# Shaping a minibinder against an Immunity protein 63 domain

The target was an Immunity protein 63 domain-containing protein from Mycobacteriales, or possibly one domain of it.

Target sequence: MGEDVFDAALRAAIDDVAARLGATPDDVPTLGFSRDDGSAACWHAADGWHVGTRERGAVLDDRHTTDRDVFTSWVAASIAERVAARHHSPEDDDYRRAAWREQYRLLAGLNHQWAETWLADTRATLIESGATQSTLDKLPHSAS

Starting binder: MSKSEREFRKVFREILKAIEKLSKEDKEKVLKALKKANKIFKFVEKDEIEKLIKNLESILEEVKKL

Predicted complex (target, then binder):
Amino acid sequence: MGEDVFDAALRAAIDDVAARLGATPDDVPTLGFSRDDGSAACWHAADGWHVGTRERGAVLDDRHTTDRDVFTSWVAASIAERVAARHHSPEDDDYRRAAWREQYRLLAGLNHQWAETWLADTRATLIESGATQSTLDKLPHSAS
Amino acid sequence: MSKSEREFRKVFREILKAIEKLSKEDKEKVLKALKKANKIFKFVEKDEIEKLIKNLESILEEVKKL
């Protein structure tokens, strides 16, 4: 990853999201570097703000935007995922439904549109990845 | 992290290490499969994680033959 500088306002927004979600430092994507262990990272480059993952030098995921609100929503979703995962054991029955319901609830508490966008994006990713209808049915329902 | 999730990550990392010396073409083919598996990993049920691990182990064995 390239060296990057986040402005004070964006860094404060990320800190606020983390605080409101009850995140630990490990729940927050690294800013401007990668642990290279598959954990989330974000950085700024010429084409915008990126969120992605690297492991052992390989780029496993990388998306970018020039929209600060979209970027902040991606960071918030990443934090919410980690927070919810701490609250739900993968060994529990129906763990996926419980974790996704909490992710939606956490995001909706921050910003309703962020929760709706996360839900739509997650559904699209699951469909593209070949998820069963049983899996798709575990996603929370949109509140309108 | 569950036991199955730790095992998935272990095999995943072993494949990443094994491909470091492969040709660019072979490395990219394996990476494409790994990226797909990584996406699927985030939503599968516990027993489907075991299937995913077996698929990764098969990939690792094929890579070792190259």
């Amino acid at each position: 990853m390239g060296e990057d500088v986040f402005d004070a306002a964006l860094r404060a927004a990320i800190d606020d999201v983390a605080a409101r979600l009850g995140a630990t430092p490990d729940d927050v994507p690294t800013l401007g570097f990668s642990r290279d262990d598959g954990s989330a990272a974000c950085w700024h480059a010429a084409d915008g703000w990126h969120v992605g993952t690297r492991e052992r030098g390989a780029v496993l995921d990388d998306r970018h935007t020039t929209d600060r609100d979209v970027f902040t929503s991606w960071v918030a979703a990443s934090i919410a995922e980690r927070v919810a995962a701490r609250h739900h054991s993968p060994e529990d029955d129906d763990y996926r439904r419980a974790a996704w319901r909490e992710q939606y609830r956490l995001l909706a508490g921050l910003n309703h549109q962020w929760a709706e966008t996360w839900l739509a994006d997650t559904r699209a990713t699951l469909i593209e990845s070949g998820a069963t209808q049983s899996t798709l049915d575990k996603l929370p329902h949109s509140a309108s | 992290m569950s036991k199955s999730e730790r095992e998935f990550r272990k095999v995943f990392r072993e494949i990443l290490k094994a491909i470091e010396k492969l040709s660019k073409e072979d490395k990219e083919k394996v990476l494409k499969a790994l990226k797909k598996a990584n996406k699927i990993f985030k939503f599968v049920e516990k027993d489907e994680i075991e299937k995913l691990i077996k698929n990764l182990e098969s990939i690792l064995e094929e890579v070792k033959k190259l």

Every structure and binding effect described here came from computational prediction, not from laboratory measurement.

## Helix 2 and the loop beyond it

The first step evaluated Lys35→Gln/Asn38→Trp, and the result was predicted to bind more tightly than the starting design. Both positions lie in the binder's helix 2. Gln35 kept the lysine's contact with target Leu60 and added a hydrogen bond to the backbone of target Val59. Where Asn38 had only brushed Leu60, the broad tryptophan ring lay against the target's Gly38 and Leu60 and hydrogen-bonded to its Thr53. Either substitution could have supplied the gain, and both entered the template, the best design so far, on which each new step was built.

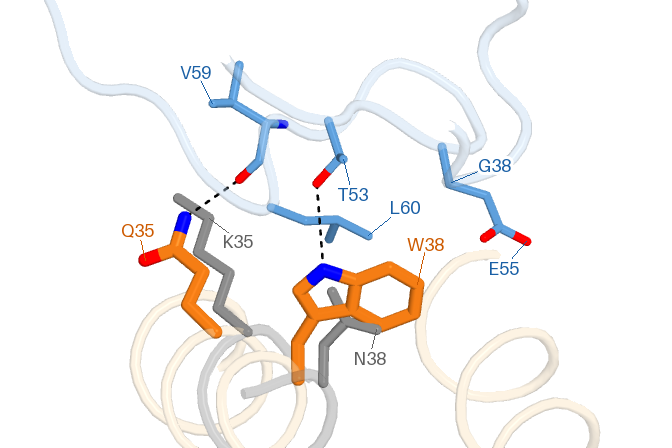
Lys35→Gln/Asn38→Trp beside target Gly38, Thr53, Val59 and Leu60, with old side chains in gray, new ones in orange and target residues in blue. The close-ups each come from a single predicted structure, whose polar contacts are dashed; the text counts only contacts that most of the models share.

With Phe43→Gln, the binder appeared to bind less tightly in the model, so the template stood. At the end of helix 2, the phenylalanine had nestled against target Arg96, Trp100 and Leu126. Glutamine still reached Leu126 and hydrogen-bonded to Trp100, but a polar amide was probably a poor exchange for a ring on this largely nonpolar patch.

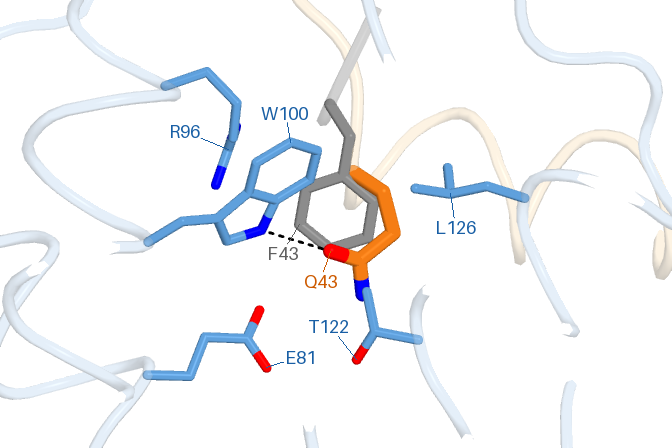
Phe43→Gln among target Arg96, Trp100 and Leu126.

According to the prediction, the Leu31→Phe variant bound worse than the template. Leu31, in helix 2, had only grazed target Ala58, whereas phenylalanine rested on both Ala58 and Leu60. Binder Gln35 also gained a hydrogen bond to the backbone of target Leu60. These added contacts did not explain the decline, and leucine stayed.

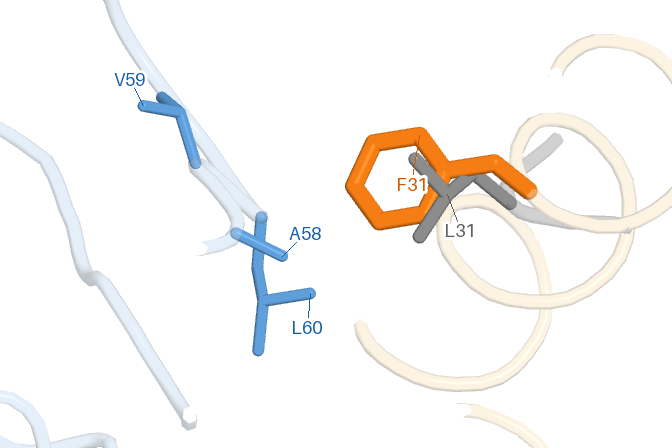
Leu31→Phe next to target Ala58, Val59 and Leu60.

Next came Glu20→Val/Glu45→Lys, which gave a looser predicted binder than the template. Valine removed the salt bridge from helix 1 to target Arg56. In the binder's loop, Glu45 had formed a salt bridge with target Lys138 and a hydrogen bond with target Ser134, and lysine hardly reached either. Each substitution took an acid away from a basic partner, so either could have been responsible.

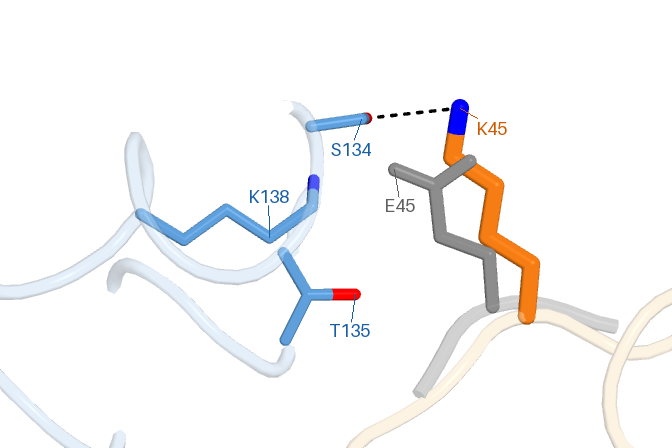
Glu45→Lys near target Ser134, Thr135 and Lys138.

With Gln35→Phe/Glu45→Arg, computed binding was far weaker. The binder could not be placed reliably on the target, leaving no new contacts to interpret. Phenylalanine cannot make the glutamine's hydrogen bond to target Val59, and arginine might be repelled by target Lys138, but both explanations remained conjecture.

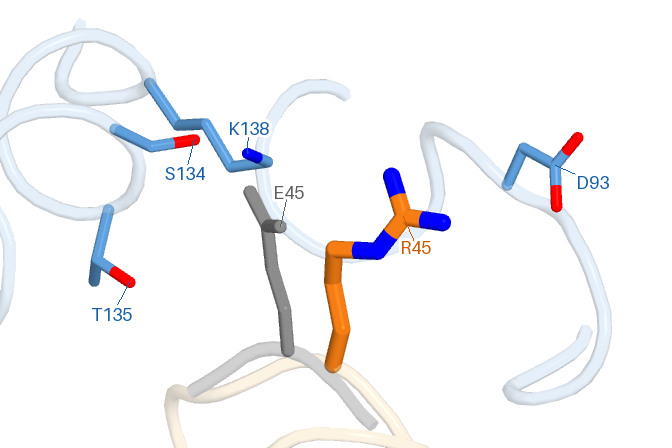
Glu45→Arg with target Asp93, Ser134, Thr135 and Lys138.

The prediction had Gln35→Tyr binding worse than the template. Tyrosine still leaned on target Leu60 but gave up the hydrogen bond to the Val59 backbone. Nearby, binder Trp38 left target Gly38 and picked up target Glu55 and Asp61. A slender amide able to bond to the strand's backbone seemed to suit position 35 better than a ring, and Gln35 was retained.

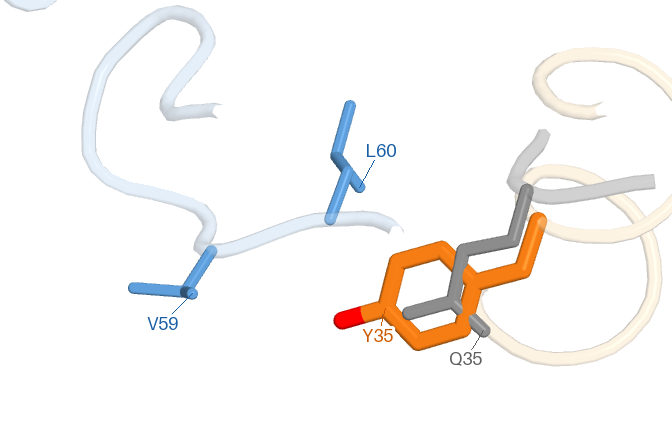
Gln35→Tyr beside target Val59 and Leu60.

## Where helices 2 and 3 meet the target

The pair under evaluation was Phe43→Ile/Glu48→Arg, and it was modelled as binding about as tightly as the template. Isoleucine sat against target Thr125 and Leu126, without the ring's contacts to Arg96 and Trp100. In helix 3, Arg48 traded the glutamate's hydrogen bonds with target Thr132 for one to the backbone of target Ser129. Binder Lys39 also gained a salt bridge to target Glu128. Gains and losses may have cancelled, and the template was unchanged.

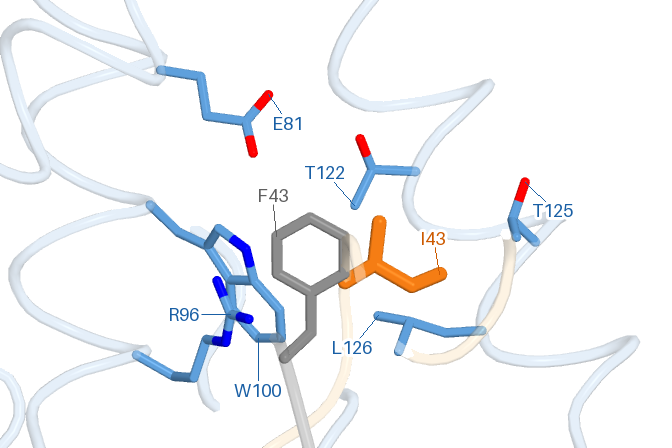
Phe43→Ile among target Arg96, Trp100, Thr125 and Leu126.

With Phe43→Val/Glu48→Trp, the binder was expected to hold the target about as tightly as before. Valine, like isoleucine, met target Thr125 and Leu126, and the bridge from binder Lys39 to target Glu128 reappeared. Trp48 left target Thr132 and spread across Leu126, Ser129, Gly130 and Ala131. Smaller hydrophobic residues thus looked tolerable at position 43, although their partners at 48 may have compensated. Neither substitution was carried forward.

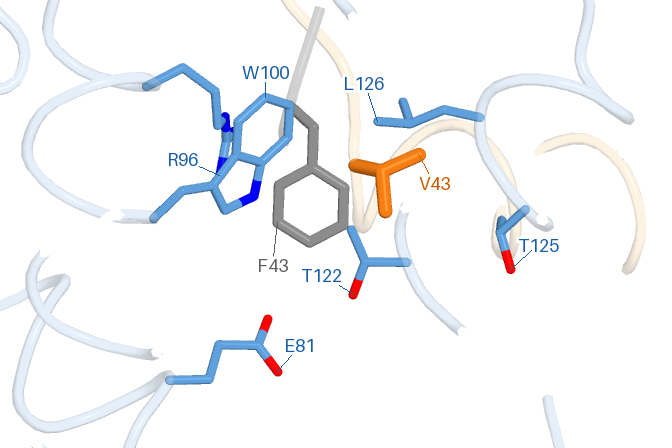
Phe43→Val with target Arg96, Trp100, Thr125 and Leu126.

## Helix 1 and the N-terminus

According to the model, the Arg9→Asn variant bound far worse than the template. From helix 1, Arg9 had made a salt bridge with target Glu55 and a hydrogen bond to the backbone of target Asp37. Asparagine made no lasting contact, probably because it lacks both the reach and the charge. Binder Trp38 also lost its hydrogen bond to target Thr53 and its contact with target Gly38.

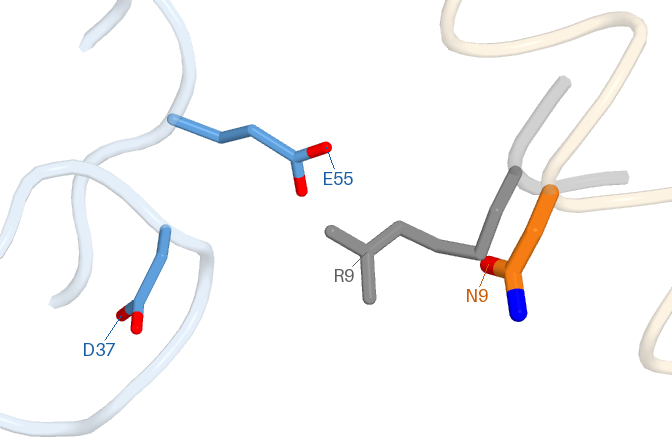
Arg9→Asn opposite target Asp37 and Glu55.

The following step tested Ser2→Ala, yielding a binder predicted to be looser than the template. Near the binder's N-terminus, serine had only skimmed target Pro90 and Glu91, and alanine had no consistent partner. The hydrogen bond from binder Trp38 to target Thr53 disappeared too, but the local contacts offered little explanation.

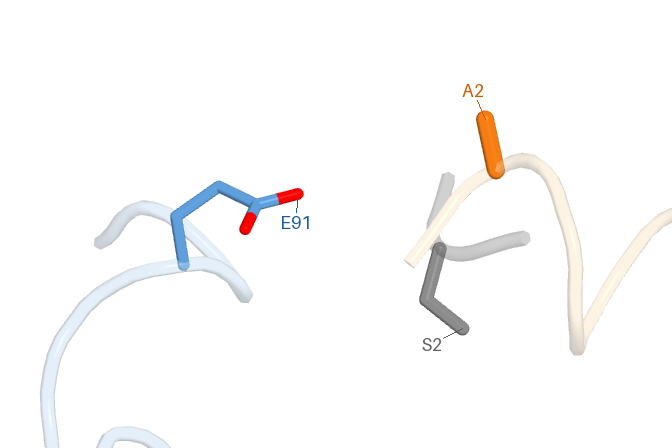
Ser2→Ala near target Glu91.

With Phe12→Tyr, predicted binding was about as tight as the template's. This helix 1 ring stayed on target Leu60 and now also touched and hydrogen-bonded to target Glu55. Meanwhile, binder Arg9 lost its links to target Glu55 and Asp37. Tyrosine may simply have replaced arginine as the partner of Glu55, which would explain why that loss cost so little here. The template kept Phe12.

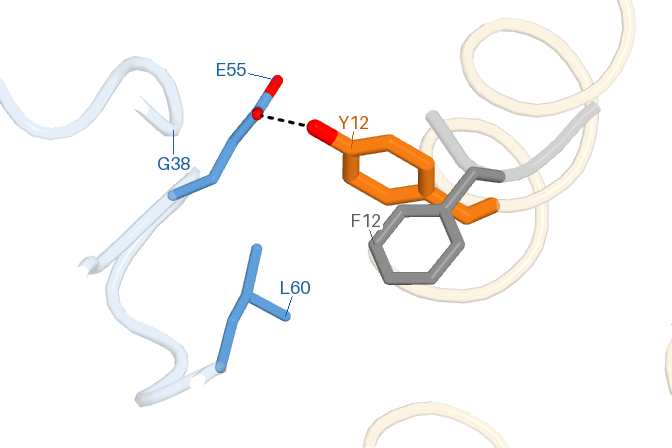
Phe12→Tyr beside target Gly38, Glu55 and Leu60.

By the prediction, the Arg13→Met/Leu16→Ser variant bound far worse than the template. Methionine preserved position 13's contact with target Glu55 and added Arg56. Leu16 had covered both of those residues, whereas the small serine made only glancing contact with target Ala58. Binder Glu20 also lost its salt bridge to target Arg56, and binder Arg9 its hydrogen bond to target Asp37. Removing the leucine's bulk plausibly loosened helix 1, though the substitutions were not tested separately.

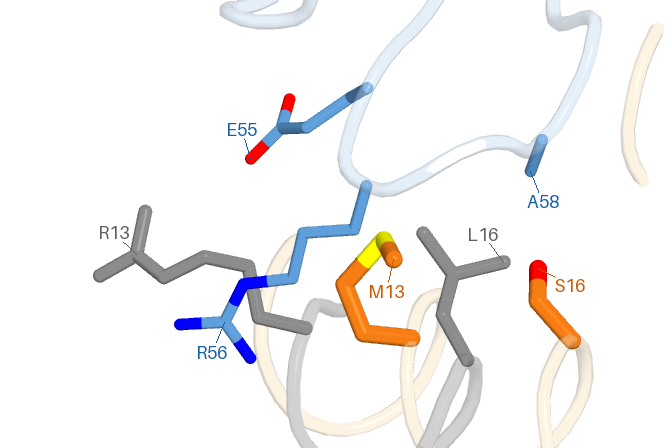
Arg13→Met/Leu16→Ser facing target Glu55, Arg56 and Ala58.

Then it was the turn of Ile19→Trp, and the result was a tighter predicted binder than the template. Isoleucine had made no regular contact, but the larger tryptophan reached from helix 1 to target Gly57 and Ala58. Such small residues leave the backbone accessible to a flat ring, which probably outweighed the lost contact between binder Arg13 and target Glu55. Trp19 joined the template.

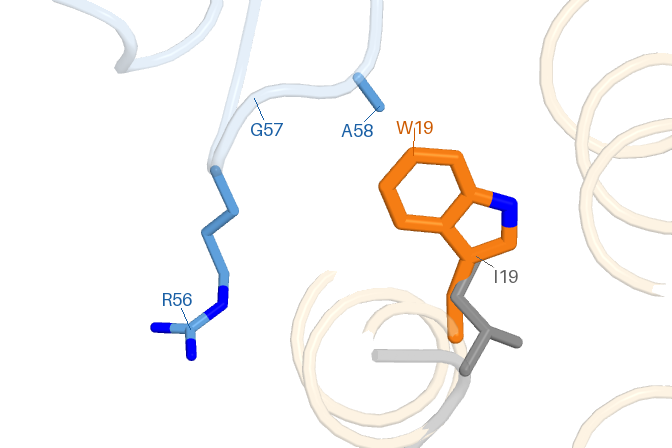
Ile19→Trp alongside target Arg56, Gly57 and Ala58.

## The Leu126 patch and the charged contacts

With Phe43→Gln, now on the Trp19 template, the modelled binder held the target less tightly. Of the ring's target partners, Glu81, Arg96, Trp100 and Leu126, glutamine kept only Leu126, and binder Ile40 lost its own contact with that leucine. As in the earlier glutamine variant, binder Trp38 lost its hydrogen bond to target Thr53. The repeat strengthened the case for a hydrophobic residue at 43.

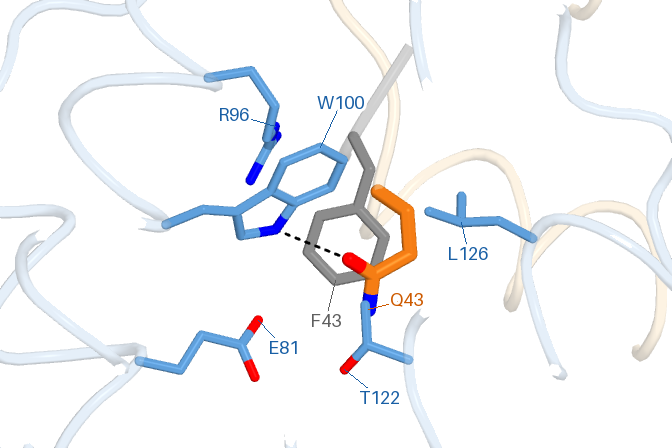
Phe43→Gln surrounded by target Glu81, Arg96, Trp100 and Leu126.

The Arg9→Met variant was computed to bind far worse than the template. Methionine is long but uncharged, and it scarcely met target Glu55, making neither the salt bridge nor the hydrogen bond to target Asp37. Binder Trp19 also slipped off target Gly57. Together with the asparagine result, this suggested that position 9 needed arginine's charged, hydrogen-bonding tip.

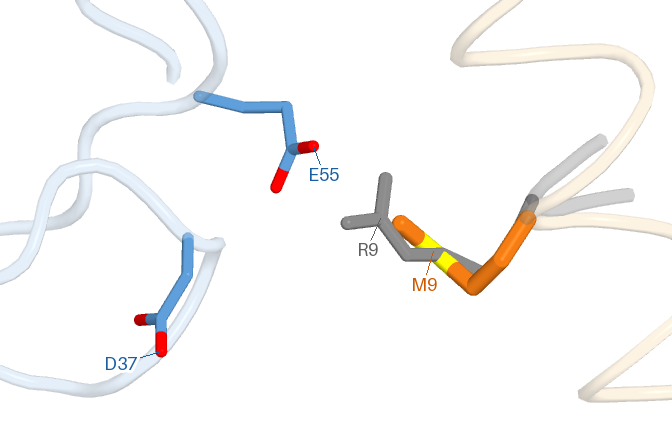
Arg9→Met opposite target Asp37 and Glu55.

The substitution evaluated next was Glu45→Asp, and it produced a tighter binder than the template in the prediction. The shorter loop residue kept its negative charge but gave up the hydrogen bond to target Ser134 and the salt bridge to target Lys138, staying only faintly in touch with them and with Thr135. The contacts did not account for the improvement. Asp45 became part of the template.

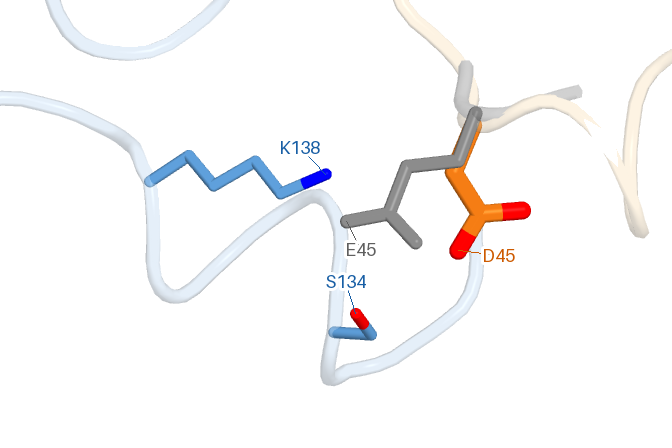
Glu45→Asp near target Ser134 and Lys138.

With Ser2→Glu/Glu48→Leu, the binder was predicted to bind far less tightly. Glu2 brought a negative charge close to target Glu91, while Leu48 abandoned the hydrogen bond to target Thr132 and only grazed Thr135. Helix 2 also lost contacts, including those of binder Ile40 with target Leu126 and binder Phe43 with target Arg96. Charge repulsion, the missing hydrogen bond or both could have been responsible, and the pair was dropped.

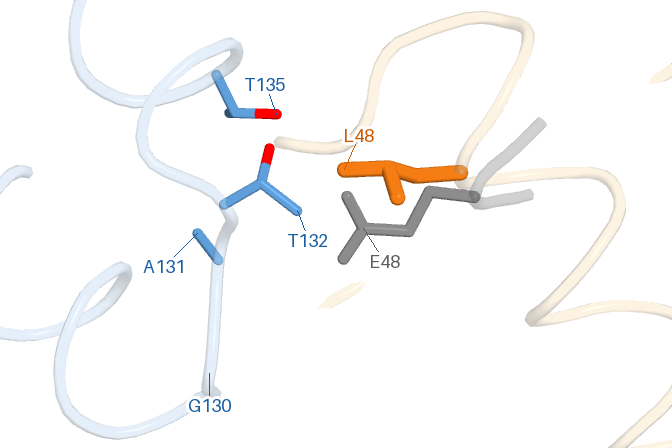
Glu48→Leu beside target Gly130, Ala131, Thr132 and Thr135.

## The whole interface

The best design overall carried Ile19→Trp/Lys35→Gln/Asn38→Trp/Glu45→Asp. It was predicted to bind far better than the starting design, with a confidently modelled interface.

Final binder: MSKSEREFRKVFREILKAWEKLSKEDKEKVLKALQKAWKIFKFVDKDEIEKLIKNLESILEEVKKL

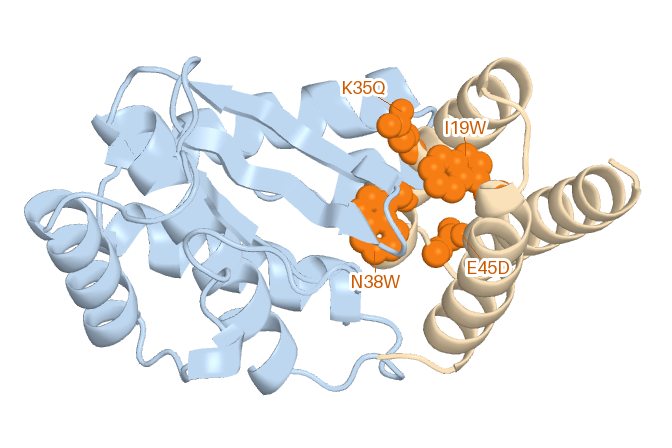
The final complex, with the target in pale blue, the binder in pale orange and the side chains that differ from the start as orange spheres.

The predictions favored a binder that covered the target's Thr53 to Leu60 stretch with helices 1 and 2. On helix 1, that meant Arg9 paired with target Glu55, Glu20 paired with target Arg56, hydrophobic bulk at 12 and 16, and Trp19 over target Gly57 and Ala58. On helix 2, it meant Gln35 bonding to the target's backbone, together with Trp38 against target Thr53 and Leu60.

Elsewhere, the models favored a hydrophobic residue at binder position 43 against target Leu126, and a short acid at 45. Glu48 hydrogen-bonded to target Thr132, although arginine and tryptophan were tolerated there alongside changes at 43.

The predictions argued against neutral replacements for Arg9, glutamine at 43, aromatic rings at 31 or 35, and alanine at 2. With less certainty, because these came in paired substitutions, they also disfavored serine at 16, valine at 20, a positive charge at 45, an acid at 2 and leucine at 48.